Q: What is the target, and where does the binder sit?

A: It is a TonB-like protein from Gallaecimonas pentaromativorans. The site spans the edge of a beta sheet and a neighbouring helix. Nothing here has been measured: the structures and all effects on binding are computed predictions.

Q: The target sequence is: MKRILLPALLALAGCSEQPEPQACQGLAACAAQMQQRVVSHADWVCHPELAQYLVVVTVRLDRQGQALGLGVSHSSGNSMVDNQSLEAVQQSLPLYEVSSLSDADFAEASEINFTFAGLDR

The starting design, a 75-residue minibinder, is: SIRPFAEKRGDELVVTLTDERERELTQIPFRFEAGEIDAIVDRLRQKMKDNGFAPMGYEDARNMLRILIELFDNQ

A model of the two together, with the target as the first chain:
Amino acid sequence: MKRILLPALLALAGCSEQPEPQACQGLAACAAQMQQRVVSHADWVCHPELAQYLVVVTVRLDRQGQALGLGVSHSSGNSMVDNQSLEAVQQSLPLYEVSSLSDADFAEASEINFTFAGLDR
Amino acid sequence: SIRPFAEKRGDELVVTLTDERERELTQIPFRFEAGEIDAIVDRLRQKMKDNGFAPMGYEDARNMLRILIELFDNQ
Repeated sequence: MKRILLPALLALAGCSEQPEPQACQGLAACAAQMQQRVVSHADWVCHPELAQYLVVVTVRLDRQGQALGLGVSHSSGNSMVDNQSLEAVQQSLPLYEVSSLSDADFAEASEINFTFAGLDR
Repeated sequence: SIRPFAEKRGDELVVTLTDERERELTQIPFRFEAGEIDAIVDRLRQKMKDNGFAPMGYEDARNMLRILIELFDNQ
């Protein structure tokens, strides 16, 4: 009854589906899940007037997915957009997906770049 | 352009500055002082100037440091 309305509401409010947390298997799948979850918290990505911007945020993680460090590695040139992208990463913590990775895969994922690009890019 | 990255190492905040090729140019350590964010911002911006870089915009530096501090302050 309500599930059809729920996806429509999410599309209207955020322009992208916000994934539910779930186990992922392997570096590529976990990275994709984290990327989508993090970007879903960045309100600016869905805003038409800001859709031209691109930000990259780099995060260093511990094995539990908590942030040990954080920085904007590619600025959009707009401080509001950059700040919202940093806050989107903060709101996604812990990035628990990394706890399911092998030691070798975690070593690759322990410093992760998240790309925030407007929908019309 | 210069890419700052902030992290906590023990009781210090360390800002690492790199170029676009990811080469480390310098590290600027600060003592972690929860609740005095504007003083930390001023010191970061001054350290950038002392090392020959244009300082980060104040709001950008403040937001970056606020987020990192909130991750590590009693929360």

How do they meet?

A: The binder's first strand pairs with the target strand around Leu70, and its second helix lies against the target helix bearing Ser79, Leu86 and Gln90. Each step alters the best design so far, called the parent sequence.

Q: The first swap is Ile40Leu. What does it do?

A: Ile40, in the binder's first helix, has no lasting contact with the target. The swap is predicted to be tolerated, with no real change, so the parent sequence stays. Leucine makes no steady contact either, and probably fills much the same space.

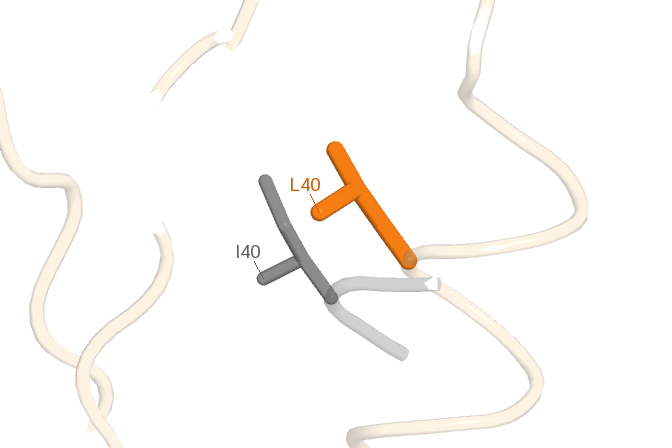
Ile40Leu, with the old side chain gray and the new one orange; target residues, blue in these close-ups, are too distant to appear here. In every panel, a dashed line is a polar contact in that particular model; the discussion ignores those that don't recur across predictions.

Q: What about Phe5Leu?

A: Phe5, on the binder's first strand, rests against the target's Thr58, Arg60, Gly69 and Leu70. Leucine is predicted to be damaging and is dropped. It reaches only Arg60 and Leu70, suggesting that a smaller, branched side chain covers this sheet less well than a flat ring.

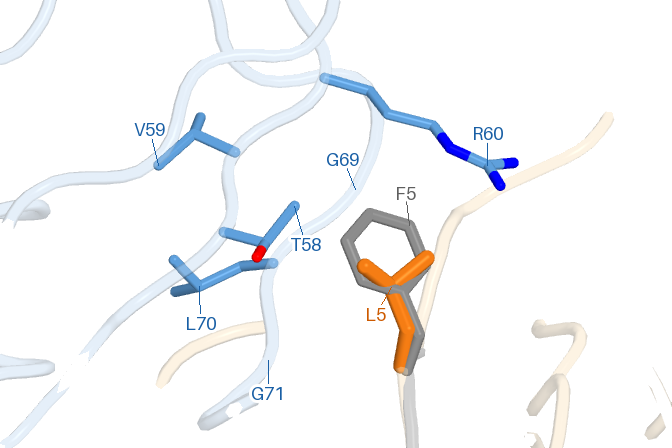
Phe5Leu beside target Thr58, Arg60, Gly69 and Leu70.

Q: And Phe5Tyr?

A: This adds a hydroxyl to the same ring over target Thr58, Arg60, Gly69 and Leu70. It is predicted to be tolerated, without gain, so phenylalanine stays. Tyrosine lies along target Gly69, Leu70 and Gly71, while backbone hydrogen bonds appear from binder Pro4 to target Val72 and binder Asp60 to target Asn83. Both rings cover Gly69, which may be what leucine lacks.

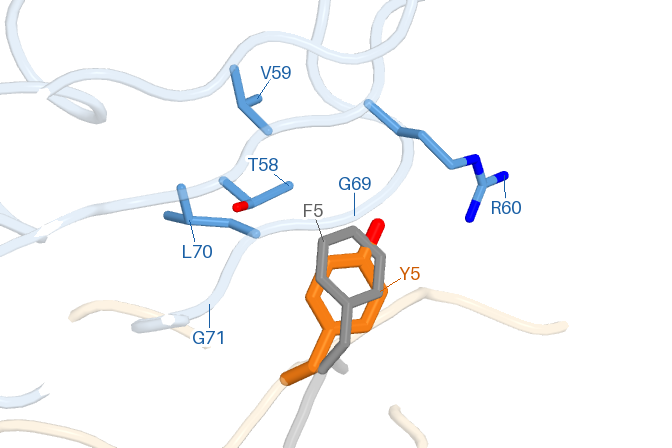
Phe5Tyr beside target Arg60, Gly69, Leu70 and Gly71.

Q: What happens with Ala6Trp + Phe72Lys?

A: The binder's Ala6 pairs backbone to backbone with target Leu70, and its Phe72, on the second helix, touches target Leu68. The prediction is that this step is severely damaging, and it is discarded. The binder can no longer be placed reliably, so there are no new contacts to interpret. Tryptophan might crowd the paired strands, or lysine might spoil a hydrophobic contact.

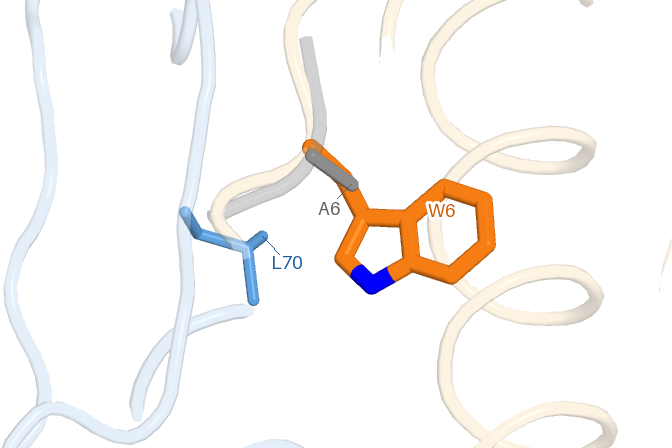
Ala6Trp beside target Leu70.

Q: How does Ala6Arg + Ile67Pro fare?

A: Alongside Ala6's pairing with target Leu70, this involves Ile67 of the binder's second helix, which meets target Leu86, Glu87 and Gln90. The pair is predicted to be severely damaging and is dropped. Again the bound arrangement is uncertain. Proline lacks the backbone NH that a helix needs, making it a plausible cause, but arginine could contribute too.

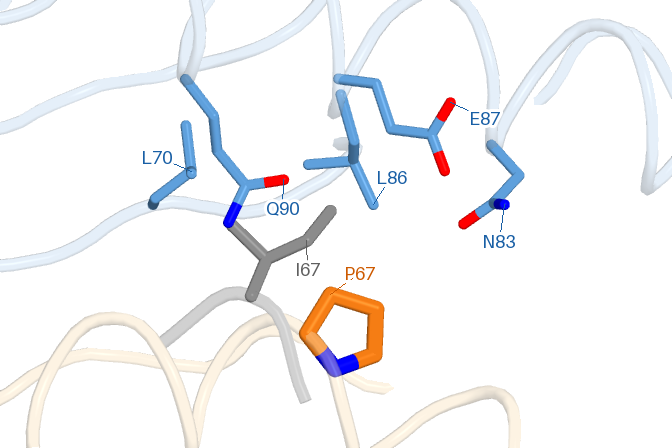
Ile67Pro among target Asn83, Leu86, Glu87 and Gln90.

Q: What does Leu68Phe do?

A: The binder's Leu68, on the second helix, has no consistent target contact. Phenylalanine is predicted to be advantageous and enters the parent sequence. Its ring settles against target Leu70 and Leu86, while binder Leu71 gains contact with target Leu70 and binder Phe72 with target Gly69. The larger side chain probably fills a hydrophobic gap between the target's strand and helix.

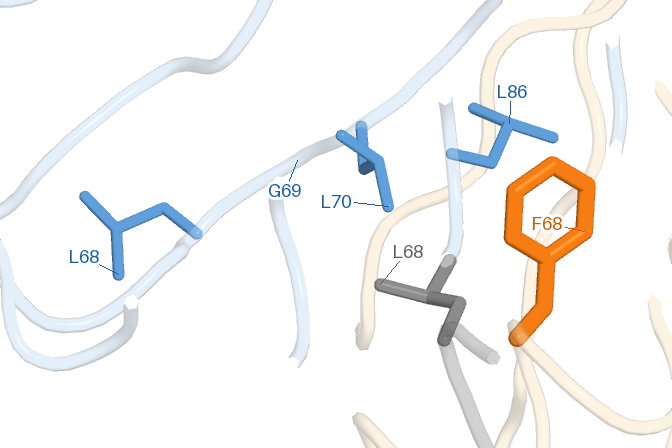
Leu68Phe beside target Leu68, Gly69, Leu70 and Leu86.

Q: What about Phe68Ser + Glu70Leu?

A: Binder Phe68 sits against target Leu70 and Leu86, while Glu70, on the same binder helix, grazes target Gln90. Together the swaps are predicted to be strongly damaging, and neither is kept. Neither new residue holds a target contact. Binder Asp60 also leaves target Ser79, although other contacts form, including a hydrogen bond from binder Arg66 to target Asn83. Losing the ring is a likely cause, but this step cannot separate the swaps.

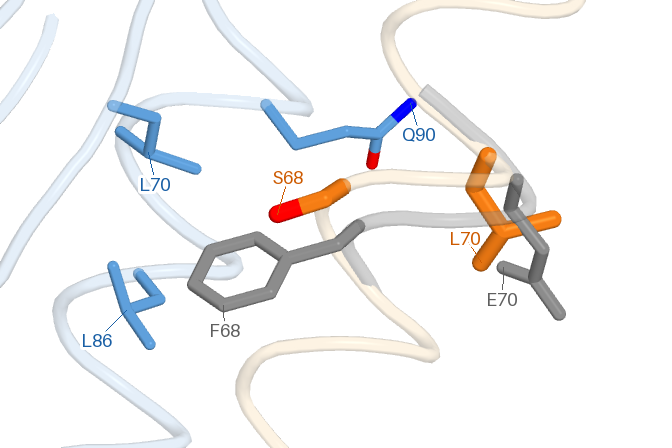
Phe68Ser + Glu70Leu with target Leu70, Leu86 and Gln90.

Q: And Ile67Phe?

A: In this parent sequence, Ile67 leans on target Asn83 and Leu86. Replacing it is predicted to be strongly damaging, so isoleucine stays. The ring reaches target Leu70, Leu86, Glu87 and Gln90, but the binder's Asp60, Phe68 and Leu71 lose their packing with target Ser79, Leu86 and Leu93, respectively. The extra bulk seems to displace its neighbours.

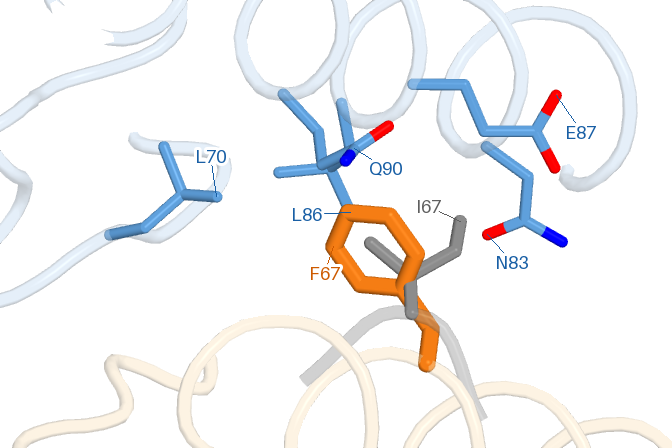
Ile67Phe among target Leu70, Asn83, Leu86, Glu87 and Gln90.

Q: How does Phe68Tyr compare?

A: Binder Phe68 bridges target Leu70 and Leu86. Tyrosine is predicted to be tolerated, about level with the parent sequence, which stands. It touches the same leucines, so there appears to be room for a hydroxyl but no benefit from one.

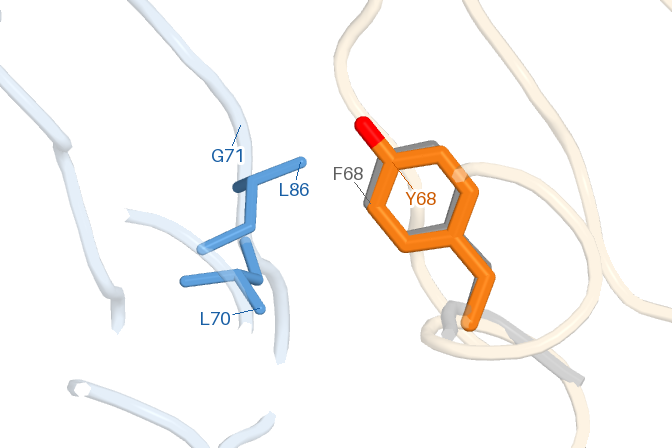
Phe68Tyr beside target Leu70, Gly71 and Leu86.

Q: What happens with Gly57Pro?

A: Gly57 lies in a binder loop, with no stable target contact. This swap is predicted to be advantageous and is carried forward. Proline only brushes target Ser79, but binder Met56 now rests against that serine, and binder Pro4 gains packing and a backbone hydrogen bond with target Val72. Exchanging flexible glycine for rigid proline may hold the loop in a shape that suits the site.

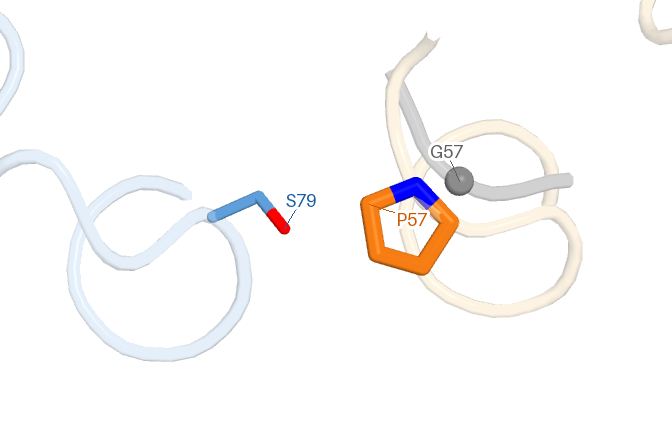
Gly57Pro near target Ser79.

Q: What does Glu7Ala + Glu70Trp do?

A: Glu7, on the binder's first strand, forms a salt bridge with target Arg60, and binder Glu70 just reaches target Gln90. The combination is predicted to be highly damaging and is set aside. Tryptophan lies against Gln90, but alanine only skims target Arg60, Leu68 and Gly69, and the new contacts of binder Pro4 and Met56 vanish. The missing salt bridge may explain this, though the bulky tryptophan cannot be excluded.

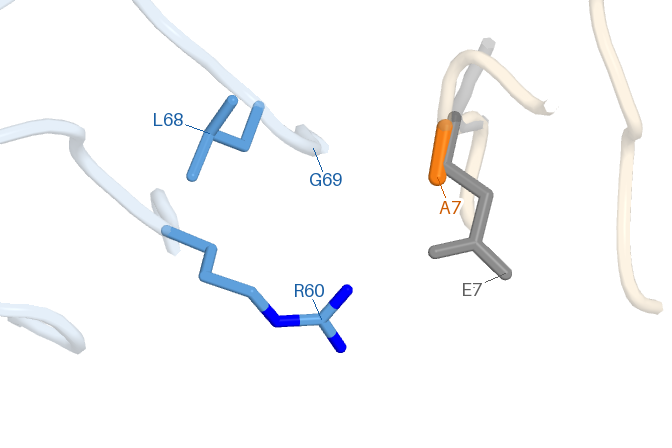
Glu7Ala beside target Arg60, Leu68 and Gly69.

Q: And Glu22Asp + Glu70Lys?

A: Glu22, in a binder loop, has no regular target partner, and binder Glu70 lightly touches target Gln90. The step is predicted to be advantageous, so both swaps join the parent sequence. Binder Asp22 remains out of contact, while Lys70 and Ile67 pack against target Gln90. Hydrogen bonds from binder Arg3 to target Ser73 and from binder Ile67's backbone to Gln90 are lost, as is binder Phe72's contact with target Gly69. Lysine's long chain may suit this surface, but neither swap is tested alone.

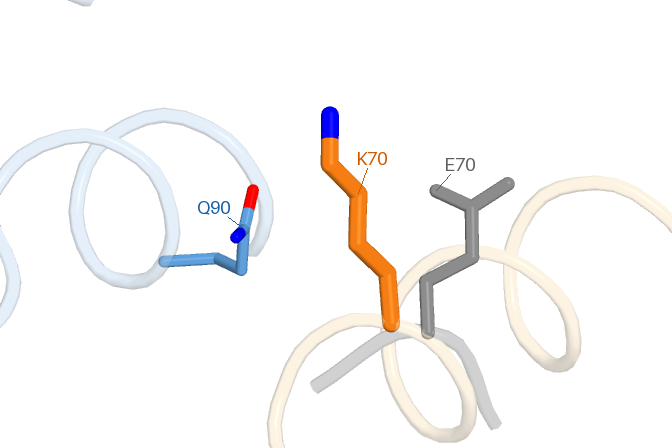
Glu70Lys beside target Gln90.

Q: What about Asn63Glu?

A: Asn63, on the binder's second helix, makes glancing contact with target Asn83. Glutamate is predicted to be tolerated, with little difference, and is not adopted. It sits near the like charge of target Glu87; perhaps surrounding water softens the repulsion.

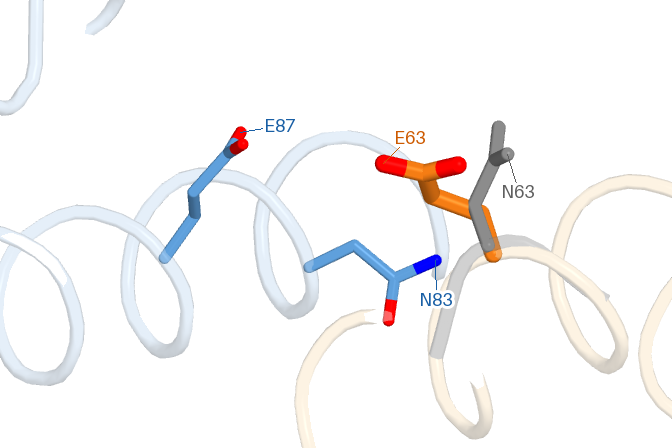
Asn63Glu near target Asn83 and Glu87.

Q: How does Thr18Ser fare?

A: Thr18, on the binder's second strand, does not steadily engage the target. With serine predicted to be tolerated but neutral, the parent sequence is unchanged. Serine also stays off the interface, so the lost methyl group probably matters little.

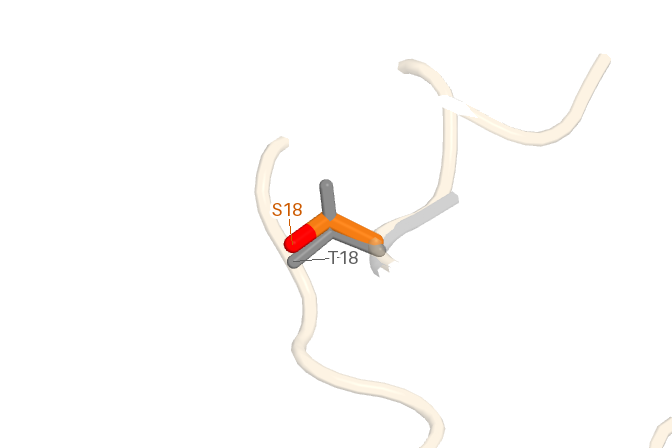
Thr18Ser, with no target residue near enough to show.

Q: What happens with Phe68Ala?

A: The binder's ring here lies against target Leu70 and Leu86. Removing it is predicted to be severely damaging, so phenylalanine stays. Alanine scarcely reaches Leu70, and contacts shift along the strand: binder Pro4 loses target Val72, while binder Lys8 gains a backbone hydrogen bond with target Leu68. This single swap supports the idea that the gap needs a large ring, which phenylalanine and tyrosine both supply.

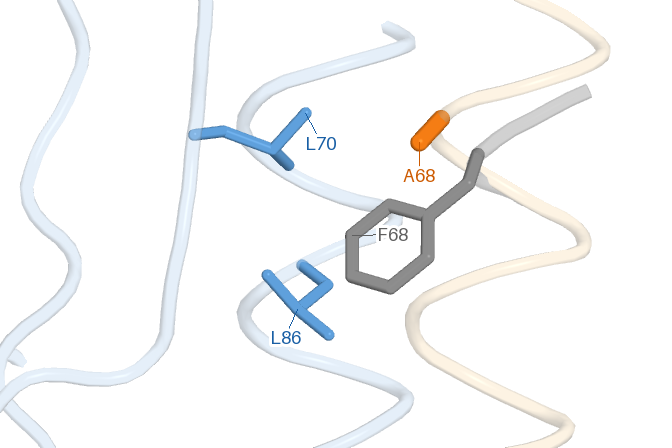
Phe68Ala beside target Leu70 and Leu86.

Q: And Asp60Ser?

A: Asp60, on the binder's second helix, both packs against and hydrogen-bonds to target Ser79, and its backbone bonds to target Asn83. Serine is predicted to be damaging and is not kept. The hydrogen bonds survive, but neither this residue nor binder Met56 packs against Ser79 any longer, and binder Pro4 loses its packing with target Val72. Binder Phe5 gains target Thr58, apparently too little to offset the looser fit.

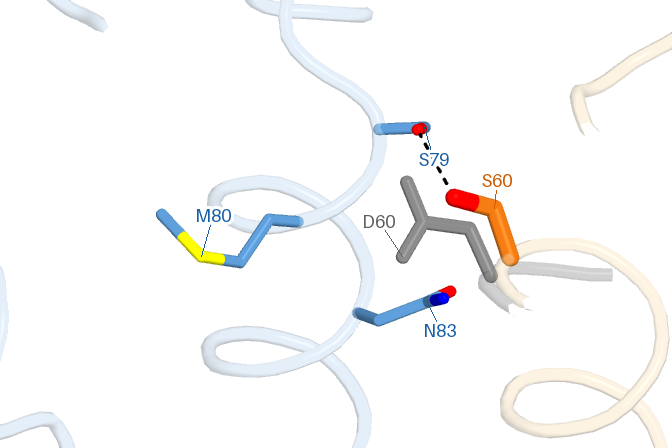
Asp60Ser beside target Ser79, Met80 and Asn83.

Q: What does Phe32Arg do?

A: Phe32 occupies a binder loop without a persistent target contact. Arginine is predicted to be tolerated, bringing no clear change, so the parent sequence stays. It finds no partner either. Elsewhere, binder Phe5 and Lys8 gain target Thr58 and Leu68, while binder Leu71 and Gln75 lose contacts with target Ala67. These shifts may cancel out.

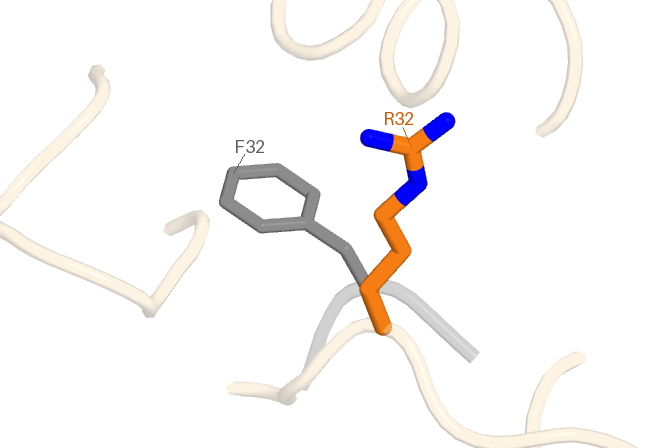
Phe32Arg, with no target residue near enough to show.

Q: Which design is best overall?

A: The one carrying Glu22Asp + Gly57Pro + Leu68Phe + Glu70Lys. Relative to the start, this set is predicted to be strongly advantageous, and the interface is modelled with confidence.

Its sequence is: SIRPFAEKRGDELVVTLTDERDRELTQIPFRFEAGEIDAIVDRLRQKMKDNGFAPMPYEDARNMLRIFIKLFDNQ

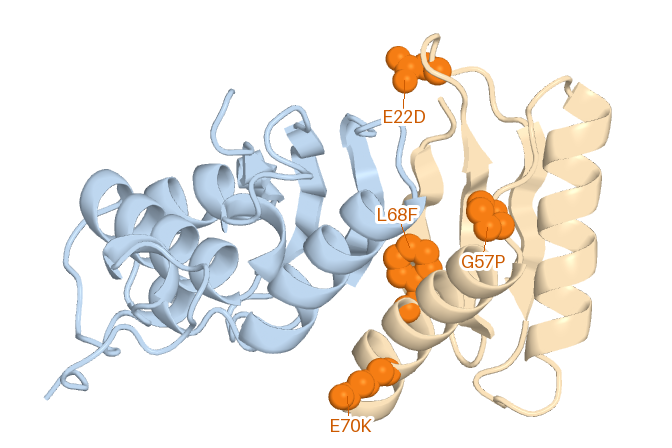
The final complex, with the target pale blue, the binder pale orange and the side chains that differ from the start as orange spheres.

Q: What does this target want from a binder?

A: The predictions favor a paired strand beside a closely fitted helix. On the strand, binder Pro4 and Ala6 make backbone hydrogen bonds with target Val72 and Leu70. Binder position 5 prefers an aromatic ring, and Glu7 offers an acidic partner to target Arg60.

On the binder's helix, they favor an aromatic ring at 68 against target Leu70 and Leu86, isoleucine over phenylalanine at 67, and aspartate over serine at 60, facing target Ser79. Binder Leu71 and Phe72 extend the hydrophobic surface, and proline suits loop position 57. Binder Lys70, against target Gln90, is supported only in combination with Asp22.

The predictions argue against shrinking binder positions 5, 60 or 68, or enlarging 67. Bulky residues at 6, proline at 67, lysine at 72, hydrophobic residues at 70 and losing the acid at 7 are also suspect, though each appears only in a paired swap.